# Mutations in a minibinder against a SipL SPOCS domain-containing protein

The target was a SipL SPOCS domain-containing protein from Eubacteriales.

Target sequence: MNCNMANCRAELIDVSGLCNPADVTDVISQYPYWLQMNIAETLAIPVLKPDAEQINSVNISVDIFRAEVIKVPVSPVDANGDYIPNLEGKVSTGRKLIIEGQLCQKIVYTANVLDQSIHSAHFYVPFSSYIVVPSEITFTNGTTVDSLNVEFQANACVEDVAVKLLDERNILKQVTLLLYAVPKQS

Starting binder sequence: GEEKLIFEDYFKVKGEIYRVEMYQVDKEDFILLVSKIFDENGKFLYERPGLRVPKGRKPSESYMKEYSENIVDLWAA

Folding the sequences together gives this model.
Amino acid sequence: MNCNMANCRAELIDVSGLCNPADVTDVISQYPYWLQMNIAETLAIPVLKPDAEQINSVNISVDIFRAEVIKVPVSPVDANGDYIPNLEGKVSTGRKLIIEGQLCQKIVYTANVLDQSIHSAHFYVPFSSYIVVPSEITFTNGTTVDSLNVEFQANACVEDVAVKLLDERNILKQVTLLLYAVPKQS
Amino acid sequence: GEEKLIFEDYFKVKGEIYRVEMYQVDKEDFILLVSKIFDENGKFLYERPGLRVPKGRKPSESYMKEYSENIVDLWAA
Repeated sequence: MNCNMANCRAELIDVSGLCNPADVTDVISQYPYWLQMNIAETLAIPVLKPDAEQINSVNISVDIFRAEVIKVPVSPVDANGDYIPNLEGKVSTGRKLIIEGQLCQKIVYTANVLDQSIHSAHFYVPFSSYIVVPSEITFTNGTTVDSLNVEFQANACVEDVAVKLLDERNILKQVTLLLYAVPKQS
Repeated sequence: GEEKLIFEDYFKVKGEIYRVEMYQVDKEDFILLVSKIFDENGKFLYERPGLRVPKGRKPSESYMKEYSENIVDLWAA
């Protein structure tokens, strides 16, 4: 066992809410509508809660409020019919699936007080992202539908949670998400 | 499984330069991504083997770059 200070601290903090990547492998191999993103935040313990000396556990869950396809300008095409990327190297099909949600984070910590009481703090961190989708979706029965008229079921897989008590009032954390969507045929 | 180097980059945090290597380790049901942080002189500082991703597609280069920078920020804080 390789136990340096960072590894030992990670092993001592109970992390819950991680998905099993095997549970999503089939879905993301069947549907290309996914992205991976990082959400890094410094979380301030609420002023009415005591100073922290140790993080004991972190629970992460994700609420998704909206998954909506919007129409956006289409990237120009070259002589071969291929989209021409913008200066940032990105292309637009004219359709983006907007995903809005929040991280629901429960942190349990030991207070820096004489009785070392246990306290919890809840943090809700909104996020918004998008997935470039094709202009049309072709379903398994052969039906093709404009993506604007397709309802997507969006889901999240929490891939990693890294947390560090920065000081007695502040928690630095990184949450790594796989956002993926399944088109629903009406 | 054997570690396979899939990403490497340098980051400057609080005036110090760090090199991060990210390795892929194939597991039965998932892919484990292991990040290793080194100082500018090549001294090993920290290893984080916590990123578990589904089989089938490795993360994009931009995702690995952002993740690696955030892990260095967390370590250096």

All structures and binding effects described here were computed, and only experiments could confirm them.

## Proline in place of Leu51

The binder bearing proline in place of Leu51 was predicted to stick to the target far better than the starting sequence. Packing at this position, in the binder's fourth strand, moved from target Glu159 to Asp160. Binder Arg52 gained a backbone-to-backbone hydrogen bond with target Glu159, and binder Glu66 a hydrogen bond to target Asn38. Proline restricts the backbone and may have held its neighbor in position to pair with the target strand. This design became the parent sequence.

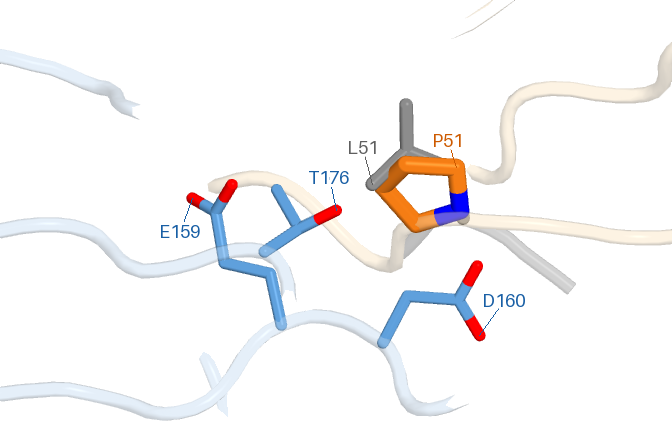
Proline (orange) in place of binder Leu51 (gray), with target Glu159, Asp160 and Thr176 in blue. Only one of the repeated predictions is pictured each time, with dashes for its possible hydrogen bonds; the text goes by what most predictions agree on, which may be fewer bonds.

## Phenylalanine in place of Pro51, glutamine in place of Tyr63

In modelled binding, the variant with phenylalanine at 51 and glutamine at 63 underperformed the parent sequence. Phe51 reached target Glu159 and Thr176 as well as Asp160. In the binder's helix, Gln63 traded a hydrogen bond to target Glu159 for one to Asn38 and stopped touching Thr176. Losing either proline's rigidity or tyrosine's nonpolar surface could have been responsible, and both mutations were dropped.

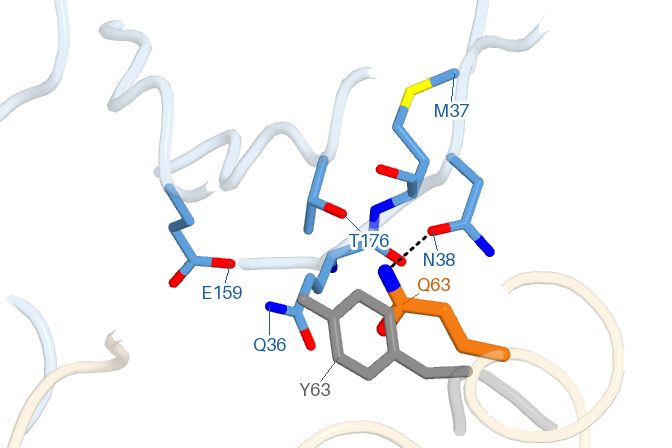
Glutamine in place of Tyr63, with target Gln36, Asn38, Glu159 and Thr176.

## Serine in place of Asn70

Serine in place of Asn70 had an unfavorable predicted effect on binding and was discarded. Both residues lay against target Gln174, but earlier in the helix, binder Tyr63 lost its packing against target Asn38, and binder Glu66 its hydrogen bond to it. The shorter side chain may have let the helix settle differently.

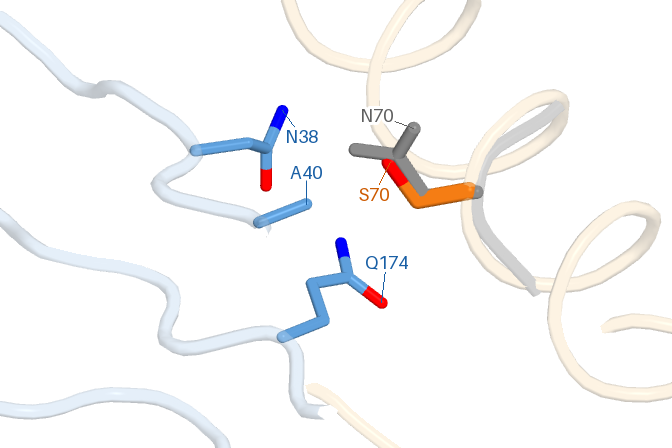
Serine in place of Asn70, with target Asn38, Ala40 and Gln174.

## Arginine in place of Tyr46, leucine in place of Ala76

The binder bearing arginine at 46 and leucine at 76 was expected to hold the target far worse than the parent sequence. In the fourth strand, Tyr46 had made no steady contact, and arginine only grazed target Asn7. Helix position 76 brushed target Lys164 before and after. Binder Leu74 gained contact with target Lys173 but lost its backbone hydrogen bond to Lys164. The harm may thus have been indirect, and neither mutation could be singled out. Both were dropped.

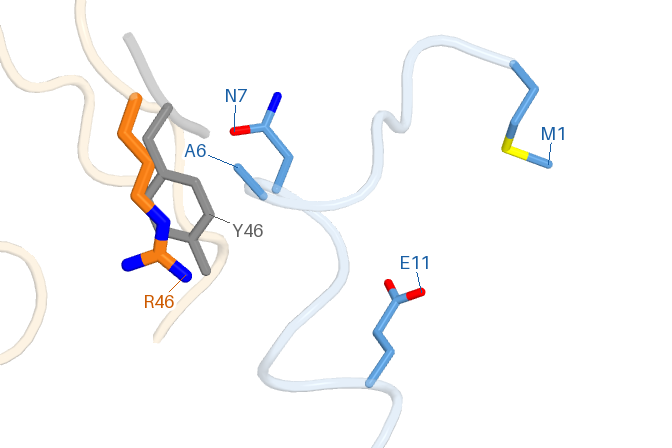
Arginine in place of Tyr46, with target Met1, Ala6, Asn7 and Glu11.

## Asparagine in place of Lys55

With asparagine in place of Lys55, computed binding paralleled that of the parent sequence. This loop position only skimmed target Thr25 in either form, so its charge probably mattered little. Binder Tyr67 picked up contact with target Thr176, but the mutation was not kept.

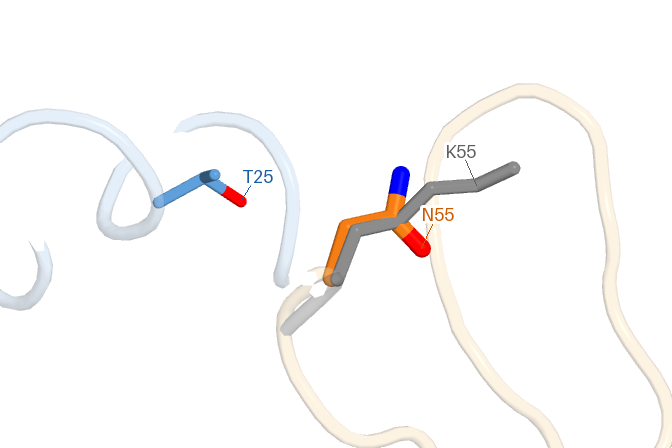
Asparagine in place of Lys55, with target Thr25.

## Tryptophan in place of Phe30

Tryptophan in place of Phe30 was neutral for predicted binding and was set aside. Either ring at this loop position rested on target Pro21. Aromatic faces suit proline, but the larger one found no additional partner.

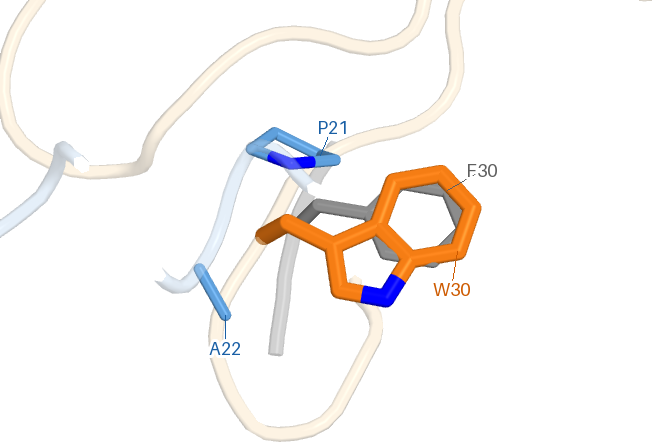
Tryptophan in place of Phe30, with target Pro21 and Ala22.

## Tyrosine in place of Phe30, isoleucine in place of Tyr63

The binder bearing tyrosine at 30 and isoleucine at 63 was predicted to stick better than the parent sequence. Tyr30 stayed against target Pro21. Ile63 preserved the packing against target Gln36 and the backbone hydrogen bond to Asn38, while giving up the Glu159 hydrogen bond and packing against Asn38 and Thr176. These contacts did not explain the gain or reveal which mutation supplied it. Both were carried forward.

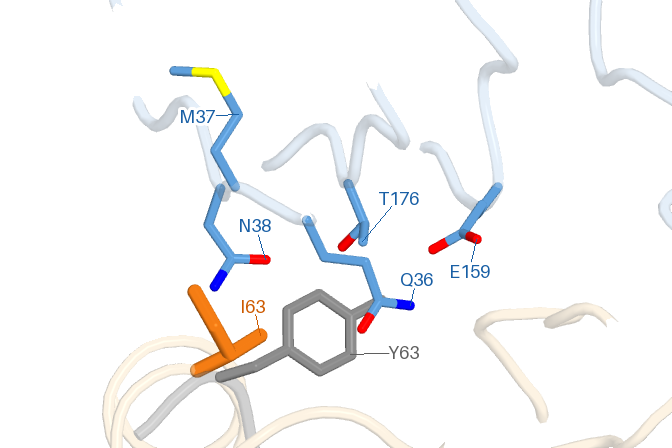
Isoleucine in place of Tyr63, with target Gln36, Asn38, Glu159 and Thr176.

## Tryptophan in place of Arg52

The modelled binding of the variant with tryptophan at 52 roughly matched that of the parent sequence. This strand residue lost its hydrogen bond to the backbone of target Cys19 but spread across a hydrophobic patch including Val24, Ile28 and Leu178. The binder also shifted, and its Asp29, Pro51 and Pro54 parted from target Ala22, Asp160 and Pro21, respectively. Gains and losses may have cancelled, and arginine stayed.

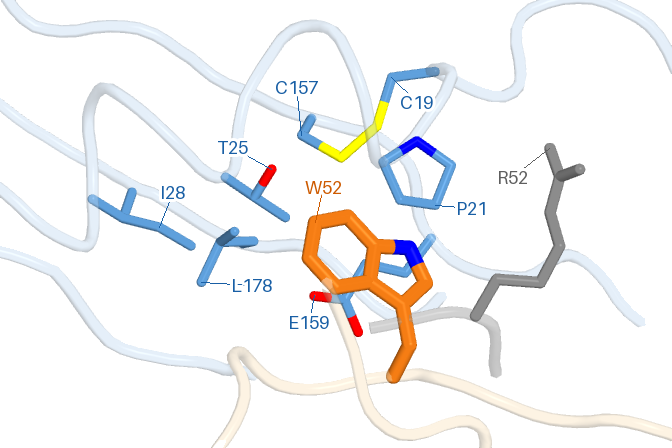
Tryptophan in place of Arg52, with target Cys19, Pro21, Ile28, Glu159 and Leu178.

## Leucine in place of Val53

The computed effect of leucine in place of Val53 was neutral, so valine remained. Despite its extra carbon, this strand residue still made only glancing contact with target Pro21, Gln36 and Glu159.

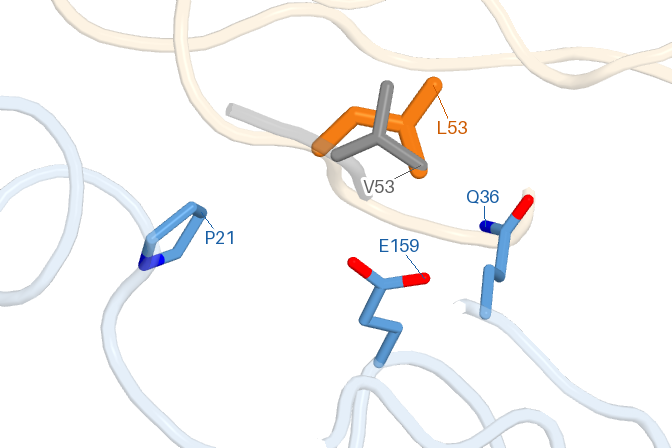
Leucine in place of Val53, with target Pro21, Gln36 and Glu159.

## Tyrosine in place of Arg48, asparagine in place of Pro51

With tyrosine at 48 and asparagine at 51, both in the fourth strand, the binder was predicted to stick far worse than the parent sequence. Tyr48 hydrogen-bonded to target Asp160 and the Val161 backbone but, being uncharged, could not reproduce arginine's salt bridge to Asp160. Asn51 no longer lay against target Glu159. The missing charge, a freer backbone or both may have been costly, and the pair was discarded.

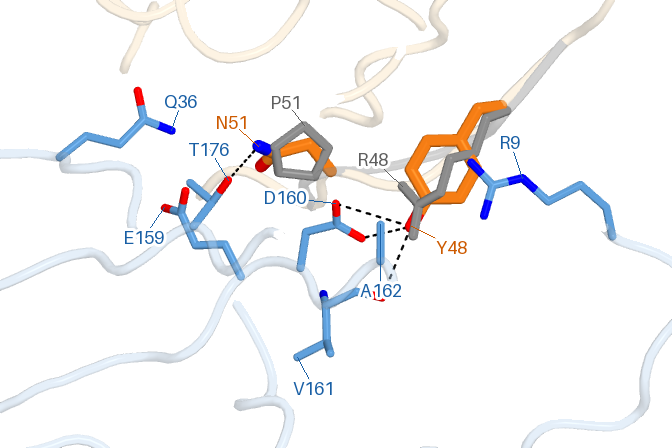
Tyrosine in place of Arg48 and asparagine in place of Pro51, with target Glu159, Asp160, Val161, Ala162 and Thr176.

## Valine in place of Ile71

The variant with valine at 71 paralleled the parent sequence in expected binding and was not retained. From the helix, isoleucine had only just reached target Ala162 and Gln174, so there was presumably little to lose. Valine made no steady contact, and binder Glu66 ceased to pack against target Asn38.

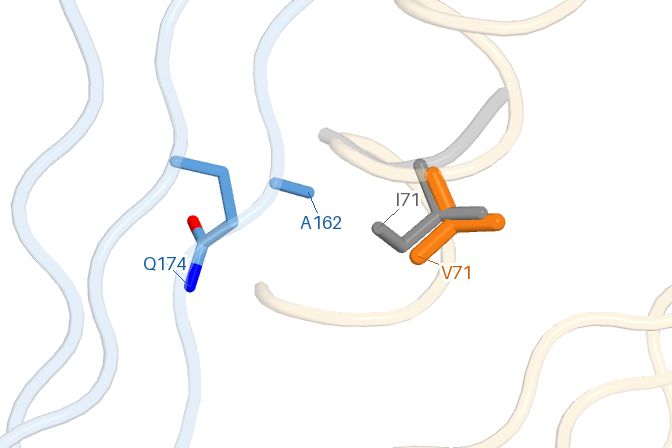
Valine in place of Ile71, with target Ala162 and Gln174.

## Phenylalanine in place of Tyr67

Phenylalanine in place of Tyr67 was unfavorable for modelled binding. The ring of this helix residue still met target Gln174, but removing the hydroxyl removed the hydrogen bond to Asp160. That bond was probably worth more than the new contact between binder Trp75 and target Asn7. Tyrosine stayed.

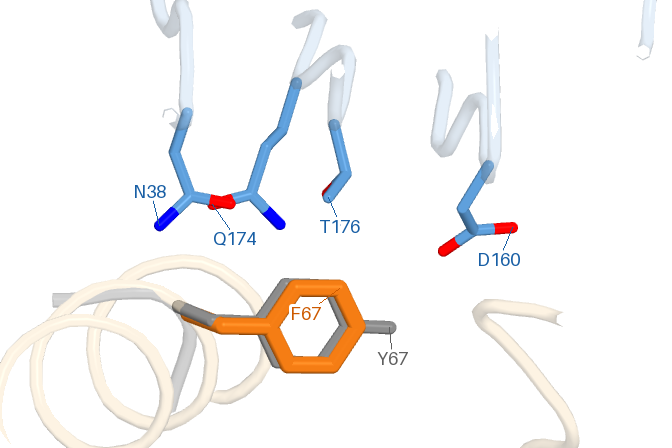
Phenylalanine in place of Tyr67, with target Asn38, Asp160, Gln174 and Thr176.

## Tyrosine in place of Arg57, phenylalanine in place of Ile63

The binder bearing tyrosine at 57 and phenylalanine at 63 was computed to stick about as well as the parent sequence. Loop residue Tyr57 kept contact with target Trp34, reached Ile28, and hydrogen-bonded to Gln36 and Glu159. Phe63 added packing against target Asn38 and Thr176 but lost the backbone hydrogen bond to Asn38. The mutations may have offset each other, and neither was kept.

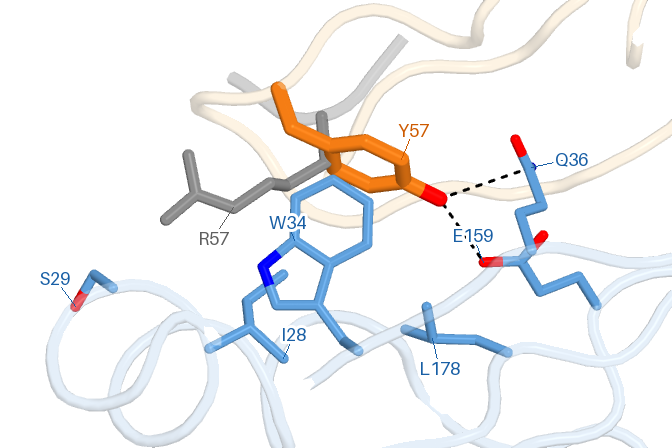
Tyrosine in place of Arg57, with target Ile28, Trp34, Gln36 and Glu159.

## Asparagine in place of Val53, phenylalanine in place of Trp75

Predicted binding with asparagine at 53 and phenylalanine at 75 was on a par with the parent sequence. Position 53 remained marginal to the interface. Near the helix end, Phe75 exchanged a backbone hydrogen bond to target Lys164 for packing against Ala162 and Lys164. Binder Leu74 lost its packing with that lysine, and binder Ala77 its backbone hydrogen bond. The trade appeared even and was not carried forward.

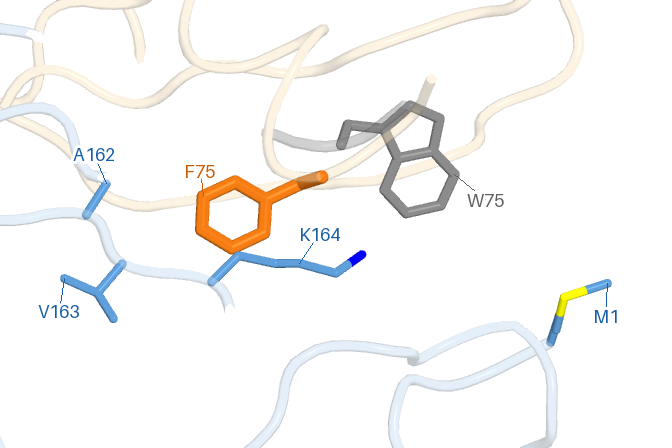
Phenylalanine in place of Trp75, with target Met1, Ala162, Val163 and Lys164.

## Threonine in place of Pro59

Threonine in place of Pro59 had a favorable predicted effect on binding. This loop residue stayed against target Gln36 and added a hydrogen bond to it. Unlike proline, threonine can donate hydrogen bonds to a glutamine amide, which plausibly explained the gain. The mutation was kept.

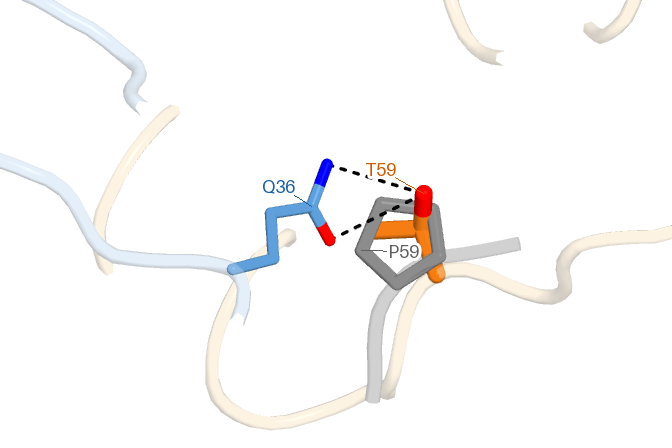
Threonine in place of Pro59, with target Gln36.

## What the predictions favored

The best design combined Tyr30, Pro51, Thr59 and Ile63, and was predicted to bind far better than the starting sequence.

Its sequence: GEEKLIFEDYFKVKGEIYRVEMYQVDKEDYILLVSKIFDENGKFLYERPGPRVPKGRKTSESIMKEYSENIVDLWAA

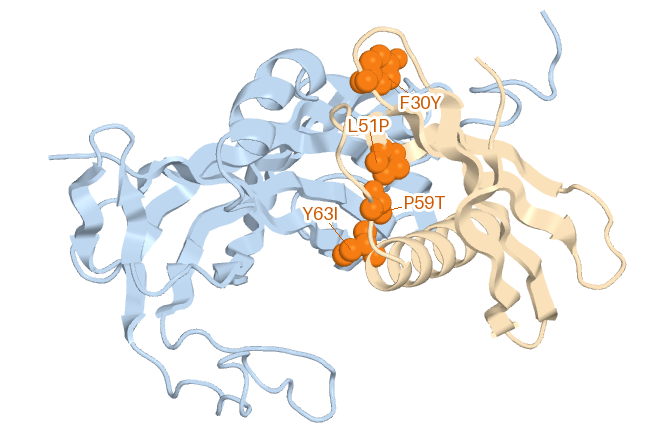
The final complex, with the target pale blue, the binder pale orange and side chains that differ from the start as orange spheres.

The predictions favored a binder whose fourth strand and helix both engaged the target strand from Glu159 to Lys164. On the binder, this meant proline at 51, a backbone hydrogen bond from 52, and two partners for target Asp160: a positive charge at 48 and a tyrosine hydroxyl at 67. Binder Leu74, never varied, covered target Ala162, Val163 and Leu172.

Elsewhere on the binder, the favored side chains were an aromatic ring at 30 against target Pro21, and a small hydrogen-bonding residue at 59 and a hydrophobic one at 63, both against target Gln36. Asparagine was preferred to serine at 70, beside target Gln174.

The predictions argued against removing the hydroxyl at 67, against both pairs of mutations that replaced Pro51, and against combining Arg46 with Leu76. Extra bulk alone at binder positions 30, 52 or 53 brought no expected gain, even when it touched more of the target.